User: The target is the bacterial bifunctional protein GlmU: MAADSITALVLAAGKGVRMKSDLPKVLHPILGRPMVRYVIDTVRSVGADPVHVVVGFGKDRLIEALRDDGALFVEQLEQLGTGHAAQCFARACPTPPAHLLVVCGDTPLLSRDTLRTMVETHLRERPACTMMTLDMAEPGGYGRILRDRDGNVTEIREAKDCSDDQKKIREVNLAIYLFDGPALYERLFKLTNRNNQKEYYLTDVVGMLTADGKRVLAIKERDERSTLGINSRADLAMVGDILRRQVLERHMAAGVTILDPGQTWIEPGVKIGAETVIWPGTTLTGTTAIGSRAIIGPQTMISDSNIGDAAVVRFSVVDRTTVRSGTSLPPFTNNSGNEPA

The starting minibinder is: GMTLNEIMEELYEEFGEEIEEILEEYGLEQFANSPRNLATMLAYVLREGGGFAEVAKRILERYDELLDEVEDPNDPDAQYIRRAIRYFLERV

Co-folded model of the target and the binder:
Amino acid sequence: MAADSITALVLAAGKGVRMKSDLPKVLHPILGRPMVRYVIDTVRSVGADPVHVVVGFGKDRLIEALRDDGALFVEQLEQLGTGHAAQCFARACPTPPAHLLVVCGDTPLLSRDTLRTMVETHLRERPACTMMTLDMAEPGGYGRILRDRDGNVTEIREAKDCSDDQKKIREVNLAIYLFDGPALYERLFKLTNRNNQKEYYLTDVVGMLTADGKRVLAIKERDERSTLGINSRADLAMVGDILRRQVLERHMAAGVTILDPGQTWIEPGVKIGAETVIWPGTTLTGTTAIGSRAIIGPQTMISDSNIGDAAVVRFSVVDRTTVRSGTSLPPFTNNSGNEPA
Amino acid sequence: GMTLNEIMEELYEEFGEEIEEILEEYGLEQFANSPRNLATMLAYVLREGGGFAEVAKRILERYDELLDEVEDPNDPDAQYIRRAIRYFLERV
Repeated sequence: MAADSITALVLAAGKGVRMKSDLPKVLHPILGRPMVRYVIDTVRSVGADPVHVVVGFGKDRLIEALRDDGALFVEQLEQLGTGHAAQCFARACPTPPAHLLVVCGDTPLLSRDTLRTMVETHLRERPACTMMTLDMAEPGGYGRILRDRDGNVTEIREAKDCSDDQKKIREVNLAIYLFDGPALYERLFKLTNRNNQKEYYLTDVVGMLTADGKRVLAIKERDERSTLGINSRADLAMVGDILRRQVLERHMAAGVTILDPGQTWIEPGVKIGAETVIWPGTTLTGTTAIGSRAIIGPQTMISDSNIGDAAVVRFSVVDRTTVRSGTSLPPFTNNSGNEPA
Repeated sequence: GMTLNEIMEELYEEFGEEIEEILEEYGLEQFANSPRNLATMLAYVLREGGGFAEVAKRILERYDELLDEVEDPNDPDAQYIRRAIRYFLERV
């Protein structure tokens, strides 16, 4: 059991300057939930426990926001790179974990299926590192995967350090790693900052591993959207739309009819029974629970409320209350408060 | 082909008094501000089953016919309107 245990390290220390906000980037909400929580949920879904979150800029706010989550915190007080974040973790946890999963806190679309494949492959093959890559149409600022003529990964080269020819490489590093803990710890404090950013790159450990003859495996993500990092408010809107659609697809697969997914907003915590029909212009938020065979919408907002089976709620605002099973609310109802069932 | 706005103009030319009467009766004037929303409001009226249900049905049937002449059949709004109209007409 200890040989298969996975500790997660979620990198969340950055300022997020392009967000132009005093709020730490990873706390900006998507569908009512901080973006970092999507990442934490995903790493837990593949069996990572415990989860450590690396905090720096705005650390008190991030710790407060996650106080009931059960995550552990690692402070990175200076922004000296991803390798430095891992060094901060290693100083706080001197005994290497069996396996360390490293992810960024700003990638809320991280695929559970691809991450599960990565974990399963890593535990089966026992390489020194398994990493996630993607063939990207526009590689941009992503690190490039260098391979030898046999196709083996030899190095990850940060975009700022690439030659013009290397910038043309389409296979990119997604900054998602699963390390053998001891192998990582042996090399982590040998990192240098002799690069264009003067930072300690966690990616340089991959080069050290290959130079030492250790195995490095790559799992290729097929869906470029799952790799989207959030750096601006425009990114936030784009990723939010994708996540919104994923929530809607889950409900439709579970037997909910959604007449216009494009005009429907359902937050992740909302529960909806099978055979319910959601009309356009409907917003469902918070802890709302809706029974089976209900008719909801159009142009309806429901927040933190319980809606019974076969209820009809149209052109209405319902907040923090209960609509009993079989009730048909008149259109243009505004119910707000803590009314009993 | 016709744009969705041209299709709406044709519907209002043919059914303008009926559409305005329906929207006023149900308090829906502010919601019928696009080709997409008009289809939703008429579908709502049809499913309510009152005295305007039959005329709402006729308008939706005509809307579906006009969509056969839409300029871009892959337009997301046109696709929604066709799906919605057919969904509601099948369940009358």

Reply: Everything said here about structures and binding comes from computational prediction rather than measurement.

User: What does the first step, M41F with F88Y in the binder, do?

Reply: The pair is predicted to be strongly deleterious, so the starting design stays. In that design, M41 on helix 2 rests on target F315, and F88 on helix 4 covers target L259 and W279. One mutation adds a rigid ring and the other a hydroxyl, but the variant cannot be placed reliably, and neither can be blamed alone.

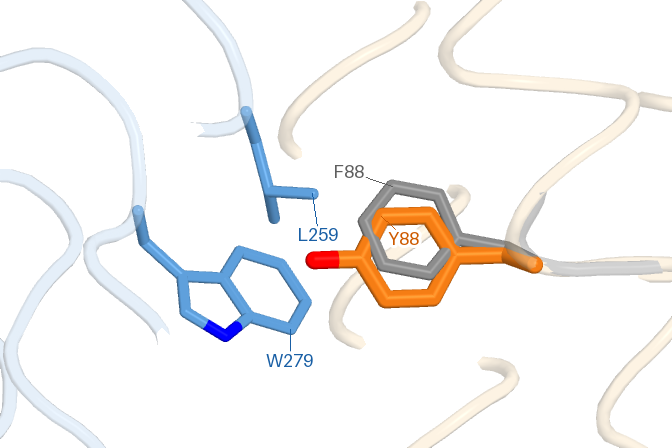
F88Y overlaid on the earlier pose, with the old side chain gray, the new one orange, and target L259 and W279 blue. The close-ups each come from a single predicted structure, whose polar contacts are dashed; some don't hold up in repeat predictions, and the text doesn't count them.

User: What about R36K with Y80F?

Reply: Predicted binding is greatly reduced. The binder's R36, on helix 2, forms a salt bridge with target D260, while Y80, on helix 4, lies against target L259, D260 and P280. Lysine keeps the charge and phenylalanine the ring, yet no dependable binding mode remains. Arginine's forked head, the tyrosine hydroxyl or both may matter.

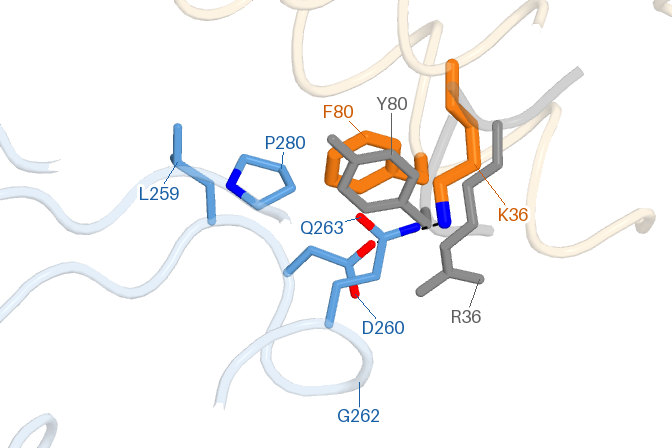
R36K and Y80F near target L259, D260, G262, Q263 and P280.

User: How does R47E fare?

Reply: It is predicted to be beneficial and gives the best design so far. Either side chain at this helix 2 position leans on target W279, and binder F31 gains a contact with target F332. Target R314 is nearby, so exchanging a positive charge for a negative one plausibly relieves repulsion.

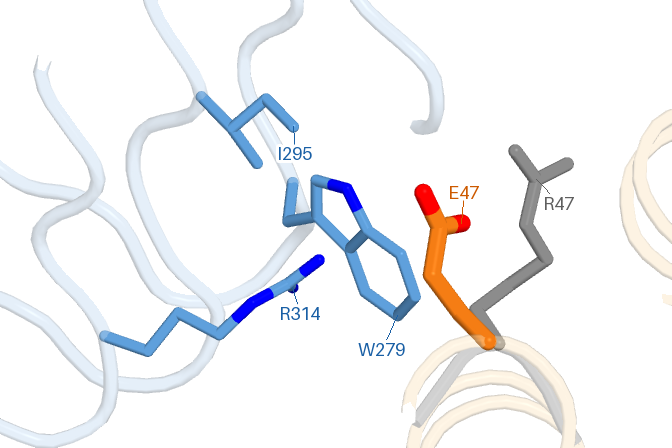
R47E beside target W279, I295 and R314.

User: And A43E, E48D, Y87G and F88L together?

Reply: The calculation strongly disfavors them. Beforehand, binder A43, Y87 and F88 cover the hydrophobic patch at target L259 and W279, while binder E48 grazes target R314. The variant has no trustworthy placement. Removing aromatic rings and adding a charge probably suits that patch poorly, though the individual effects are unresolved.

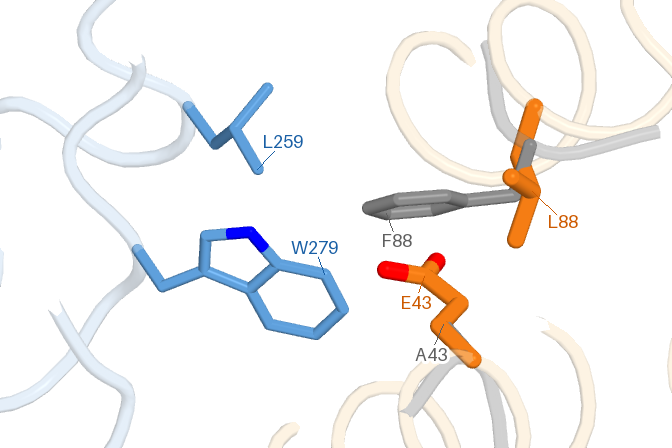
F88L and A43E overlaid on the earlier pose, with target L259 and W279.

User: What happens with Y44F and Y80N?

Reply: This step is predicted to diminish binding. Binder Y44, on helix 2, touches target W279, R314 and F315, whereas phenylalanine loses the tryptophan contact. Binder N80 hydrogen-bonds to target D260 but gives up the tyrosine's packing on target L259 and P280. Lost packing at either site may outweigh the new bond.

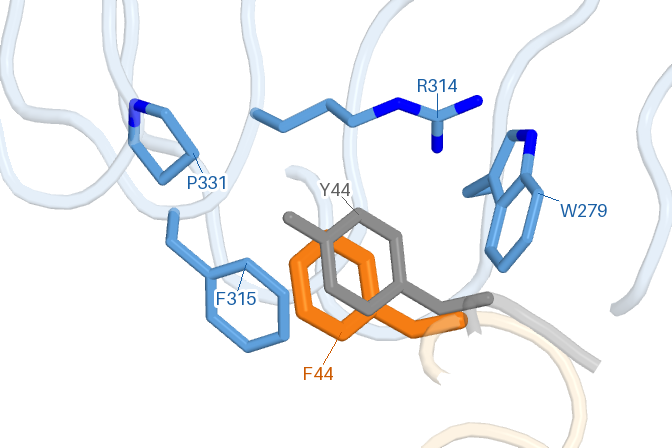
Y44F among target W279, R314, F315 and P331.

User: What about E47L with Y80F?

Reply: Predicted binding falls sharply, leaving no reliable model of the complex. Leucine removes the binder's negative charge beside target W279, and phenylalanine removes a hydroxyl from the ring touching target D260. Y80F again accompanies a large loss, but again it does not come alone.

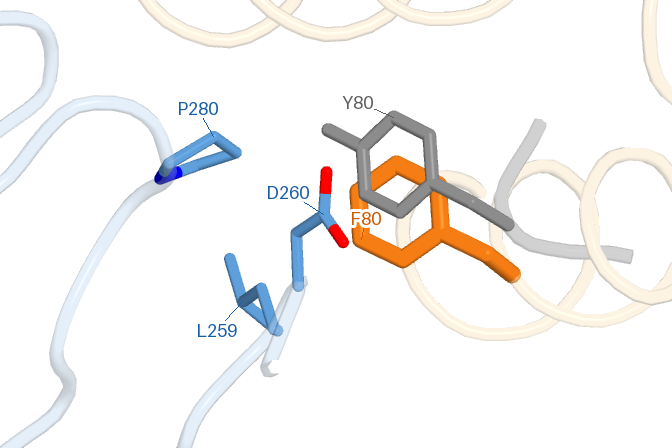
Y80F beside target L259, D260 and P280.

User: And E47K by itself?

Reply: It is predicted to be deleterious. Lysine still lies against target W279, but binder Y44 loses its contact there, while binder N37 gains a hydrogen bond to target Q263. Both lysine and arginine trail glutamate, suggesting that positive charge is unwelcome near target R314.

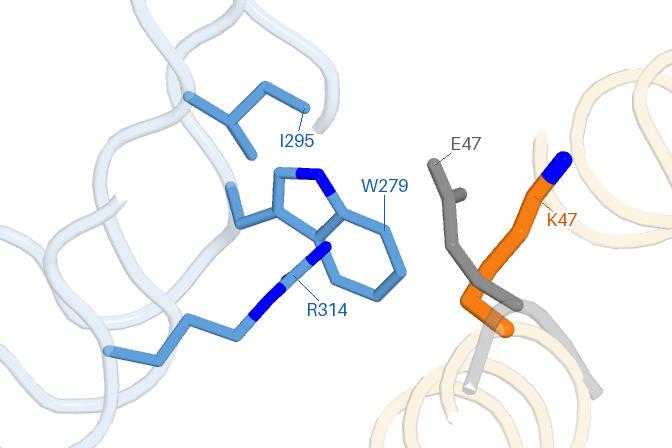
E47K beside target W279, I295 and R314.

User: What does R83V do?

Reply: Predicted binding is reduced. From helix 4, binder R83 hydrogen-bonds to the backbone of target L259. Valine's short side chain cannot donate that bond and makes no lasting target contact, which likely explains the loss.

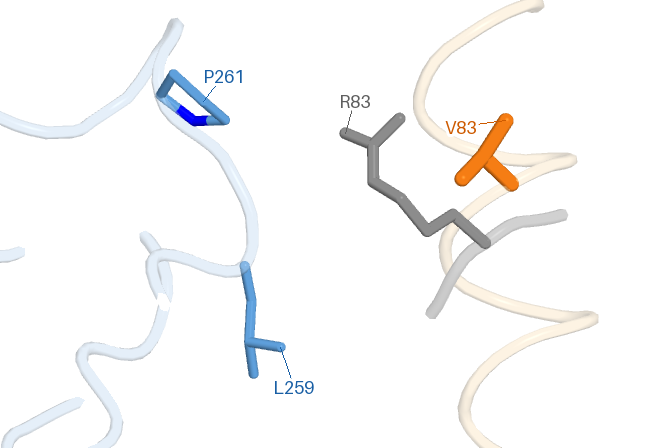
R83V near target L259 and P261.

User: How about R36Y?

Reply: This mutation is strongly disfavored by the calculation. Binder R36 pairs with target D260 and rests against target Q263; with tyrosine, no convincing docked arrangement emerges. This isolates position 36 and suggests that a neutral ring cannot stand in for the salt bridge.

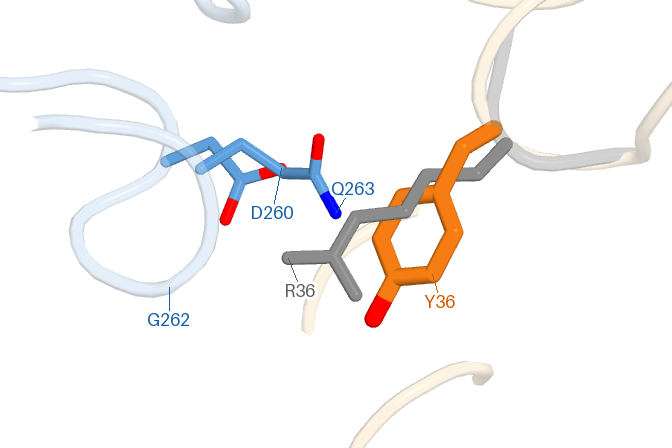
R36Y overlaid on the earlier pose, with target D260, G262 and Q263.

User: What comes of M2K, D64E, Y80A and F88Y?

Reply: Together they are predicted to boost binding, and all are carried forward. Binder positions 2, in a loop, and 64, on helix 3, have no stable target contact before or after. Y80A gives up its contacts, while binder Y88 keeps the packing on target L259 and W279. Binder N37 gains a hydrogen bond to target Q263, and binder Y44 leaves target W279. These contacts do not readily explain the gain, but a ring at position 80 is evidently dispensable here.

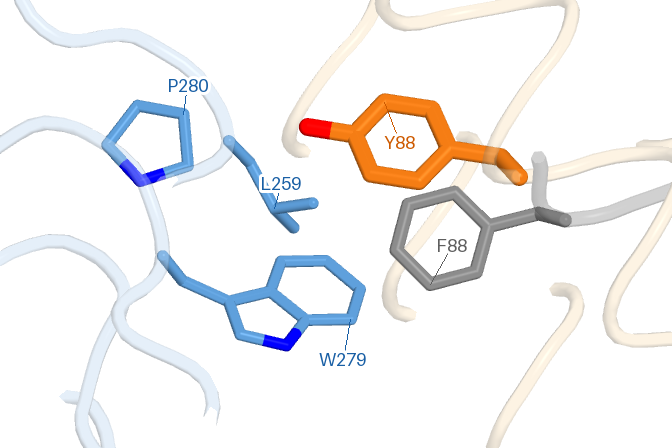
F88Y against target L259, W279 and P280.

User: And R36T with N37H?

Reply: The combination is predicted to be highly deleterious. These helix 2 neighbors supply the salt bridge to target D260 and the hydrogen bond to target Q263. The variant's placement is uncertain, but short, neutral threonine cannot form a salt bridge, and histidine may add to the cost.

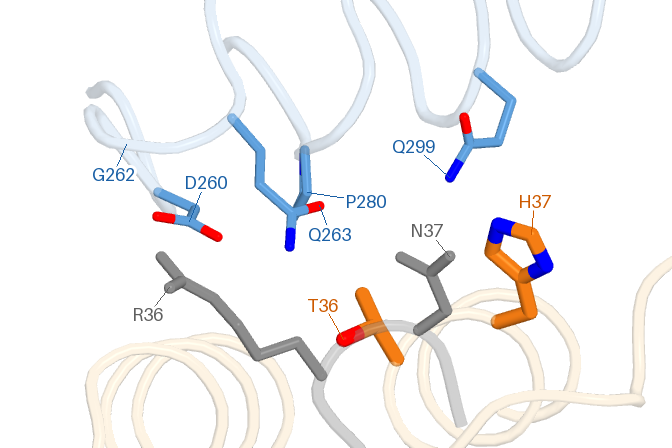
R36T and N37H near target D260, G262, Q263, P280 and Q299.

User: What about R36E, N37V, M41L and E47L?

Reply: Predicted binding is much reduced, with no credible pose. R36E puts like charge by target D260, N37V removes the group bonding to target Q263, and M41L reshapes the side chain on target F315. E47L removes a salt bridge to target R314 present in the best design so far. Any of these could contribute.

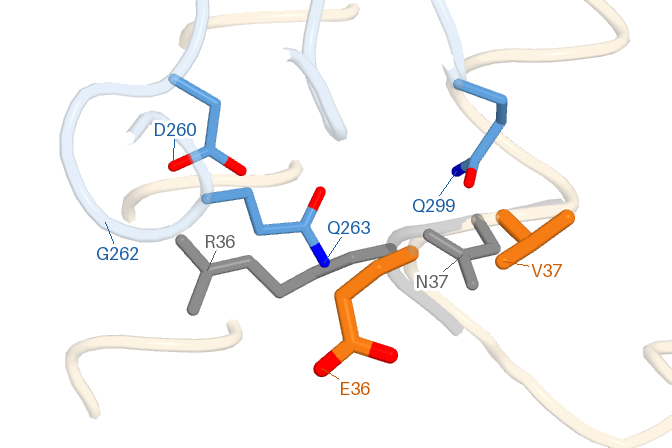
R36E and N37V overlaid on the earlier pose, with target D260, G262, Q263 and Q299.

User: How do F31R and Y88F fare?

Reply: They are predicted to be roughly neutral and are not kept. In the binder's loop, R31 preserves the packing on target Q299, F315 and F332 and adds hydrogen bonds to that glutamine. Binder F88 covers the same residues as tyrosine, while binder N37 loses its bond to target Q263. Extra hydrogen bonds need not help, perhaps because polar groups must shed water to form them.

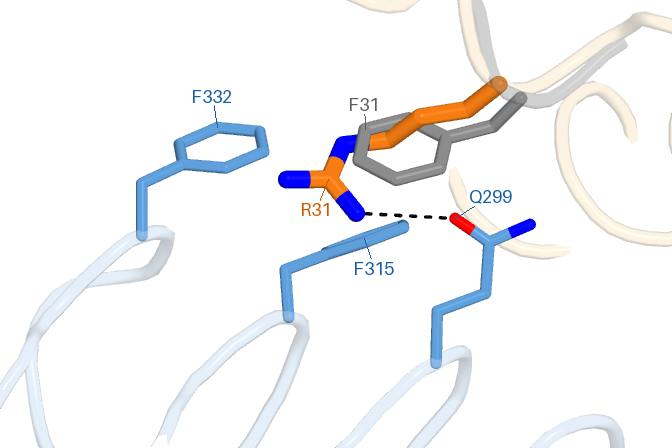
F31R against target Q299, F315 and F332.

User: And A84L with Y88F?

Reply: Predicted binding is improved, making this the best design so far. On helix 4, binder A84 has no persistent target contact, whereas leucine reaches target L259 and P280. Binder F88 retains its packing, binder Y44 regains target W279, and binder E47 loses its salt bridge to target R314. Fuller hydrophobic coverage is a plausible reason, although A84L is not tested alone.

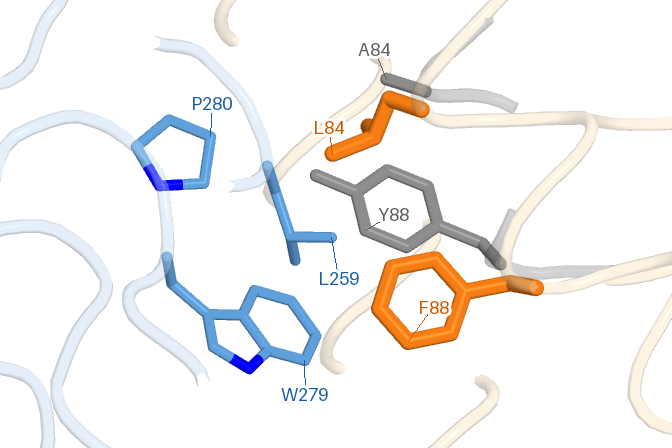
A84L and Y88F beside target L259, W279 and P280.

User: What does M41F with L84A do?

Reply: It is predicted to diminish binding greatly. Alanine surrenders the leucine's contacts. Binder F41 touches target Q299 and F315, while binder F31 loses both, suggesting that the new ring displaces its neighbor. The salt bridge from binder E47 to target R314 returns without offsetting the loss.

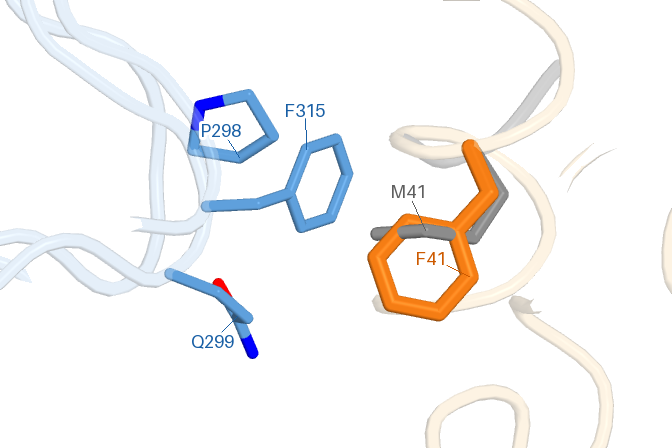
M41F near target P298, Q299 and F315.

User: What about A43P?

Reply: The calculation disfavors it. Both residues touch target W279, so the contacts do not explain the result. Proline lacks a backbone amide hydrogen and may strain the binder's helix 2.

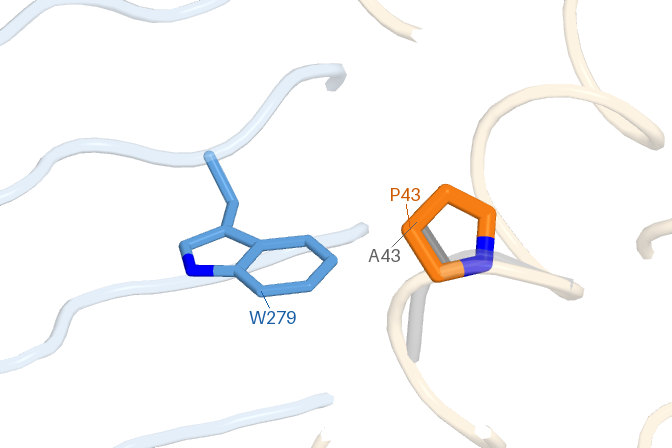
A43P beside target W279.

User: And E48Q?

Reply: Predicted binding is essentially unchanged, and E48 stays. Either side chain on helix 2 only brushes target R314, while binder E47 gains a salt bridge to it. The charge at position 48 seems to matter little, possibly because its neighbor can compensate.

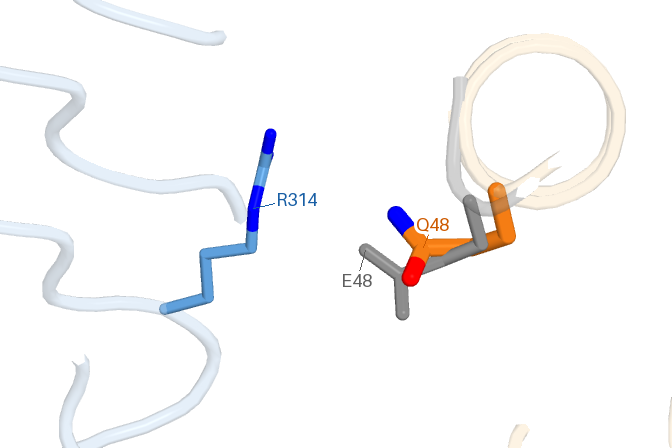
E48Q near target R314.

User: Which design is best overall?

Reply: It is the one from the A84L and Y88F step, with predicted binding greatly improved over the start and a confidently modelled interface. It carries M2K, R47E, D64E, Y80A and A84L, with position 88 back to phenylalanine: GKTLNEIMEELYEEFGEEIEEILEEYGLEQFANSPRNLATMLAYVLEEGGGFAEVAKRILERYEELLDEVEDPNDPDAQAIRRLIRYFLERV

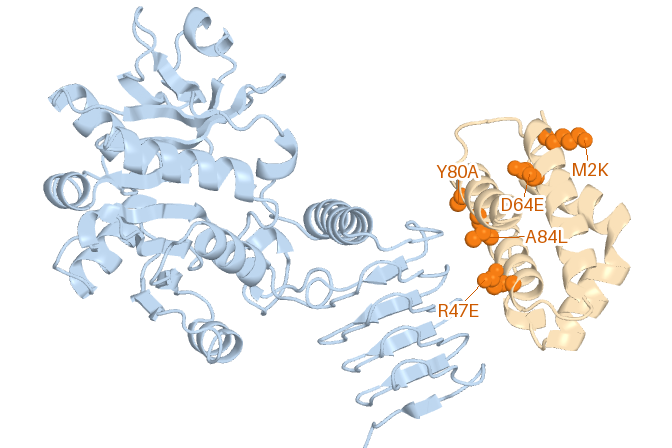
The final complex, with the target pale blue, the binder pale orange, and side chains differing from the start as orange spheres.

User: What does this target want from a binder?

Reply: The predictions favor hydrophobic coverage of its loops, supported by well-placed charges. Binder L84, Y87 and F88 gather around target L259, with tyrosine also tolerated at 88. Binder A43, Y44, E47 and F88 surround target W279, and binder T40 meets target P280 and P298. Binder L28, F31, M41 and Y44 enclose target F315.

For polar residues, they favor arginine at binder position 36, facing target D260, glutamate at 47, and arginine over valine at 83. They argue against a positive charge at 47 or proline at 43. Phenylalanine at 41 and loss of the rings at 87 and 88 also look risky, though that evidence comes only from combined mutations.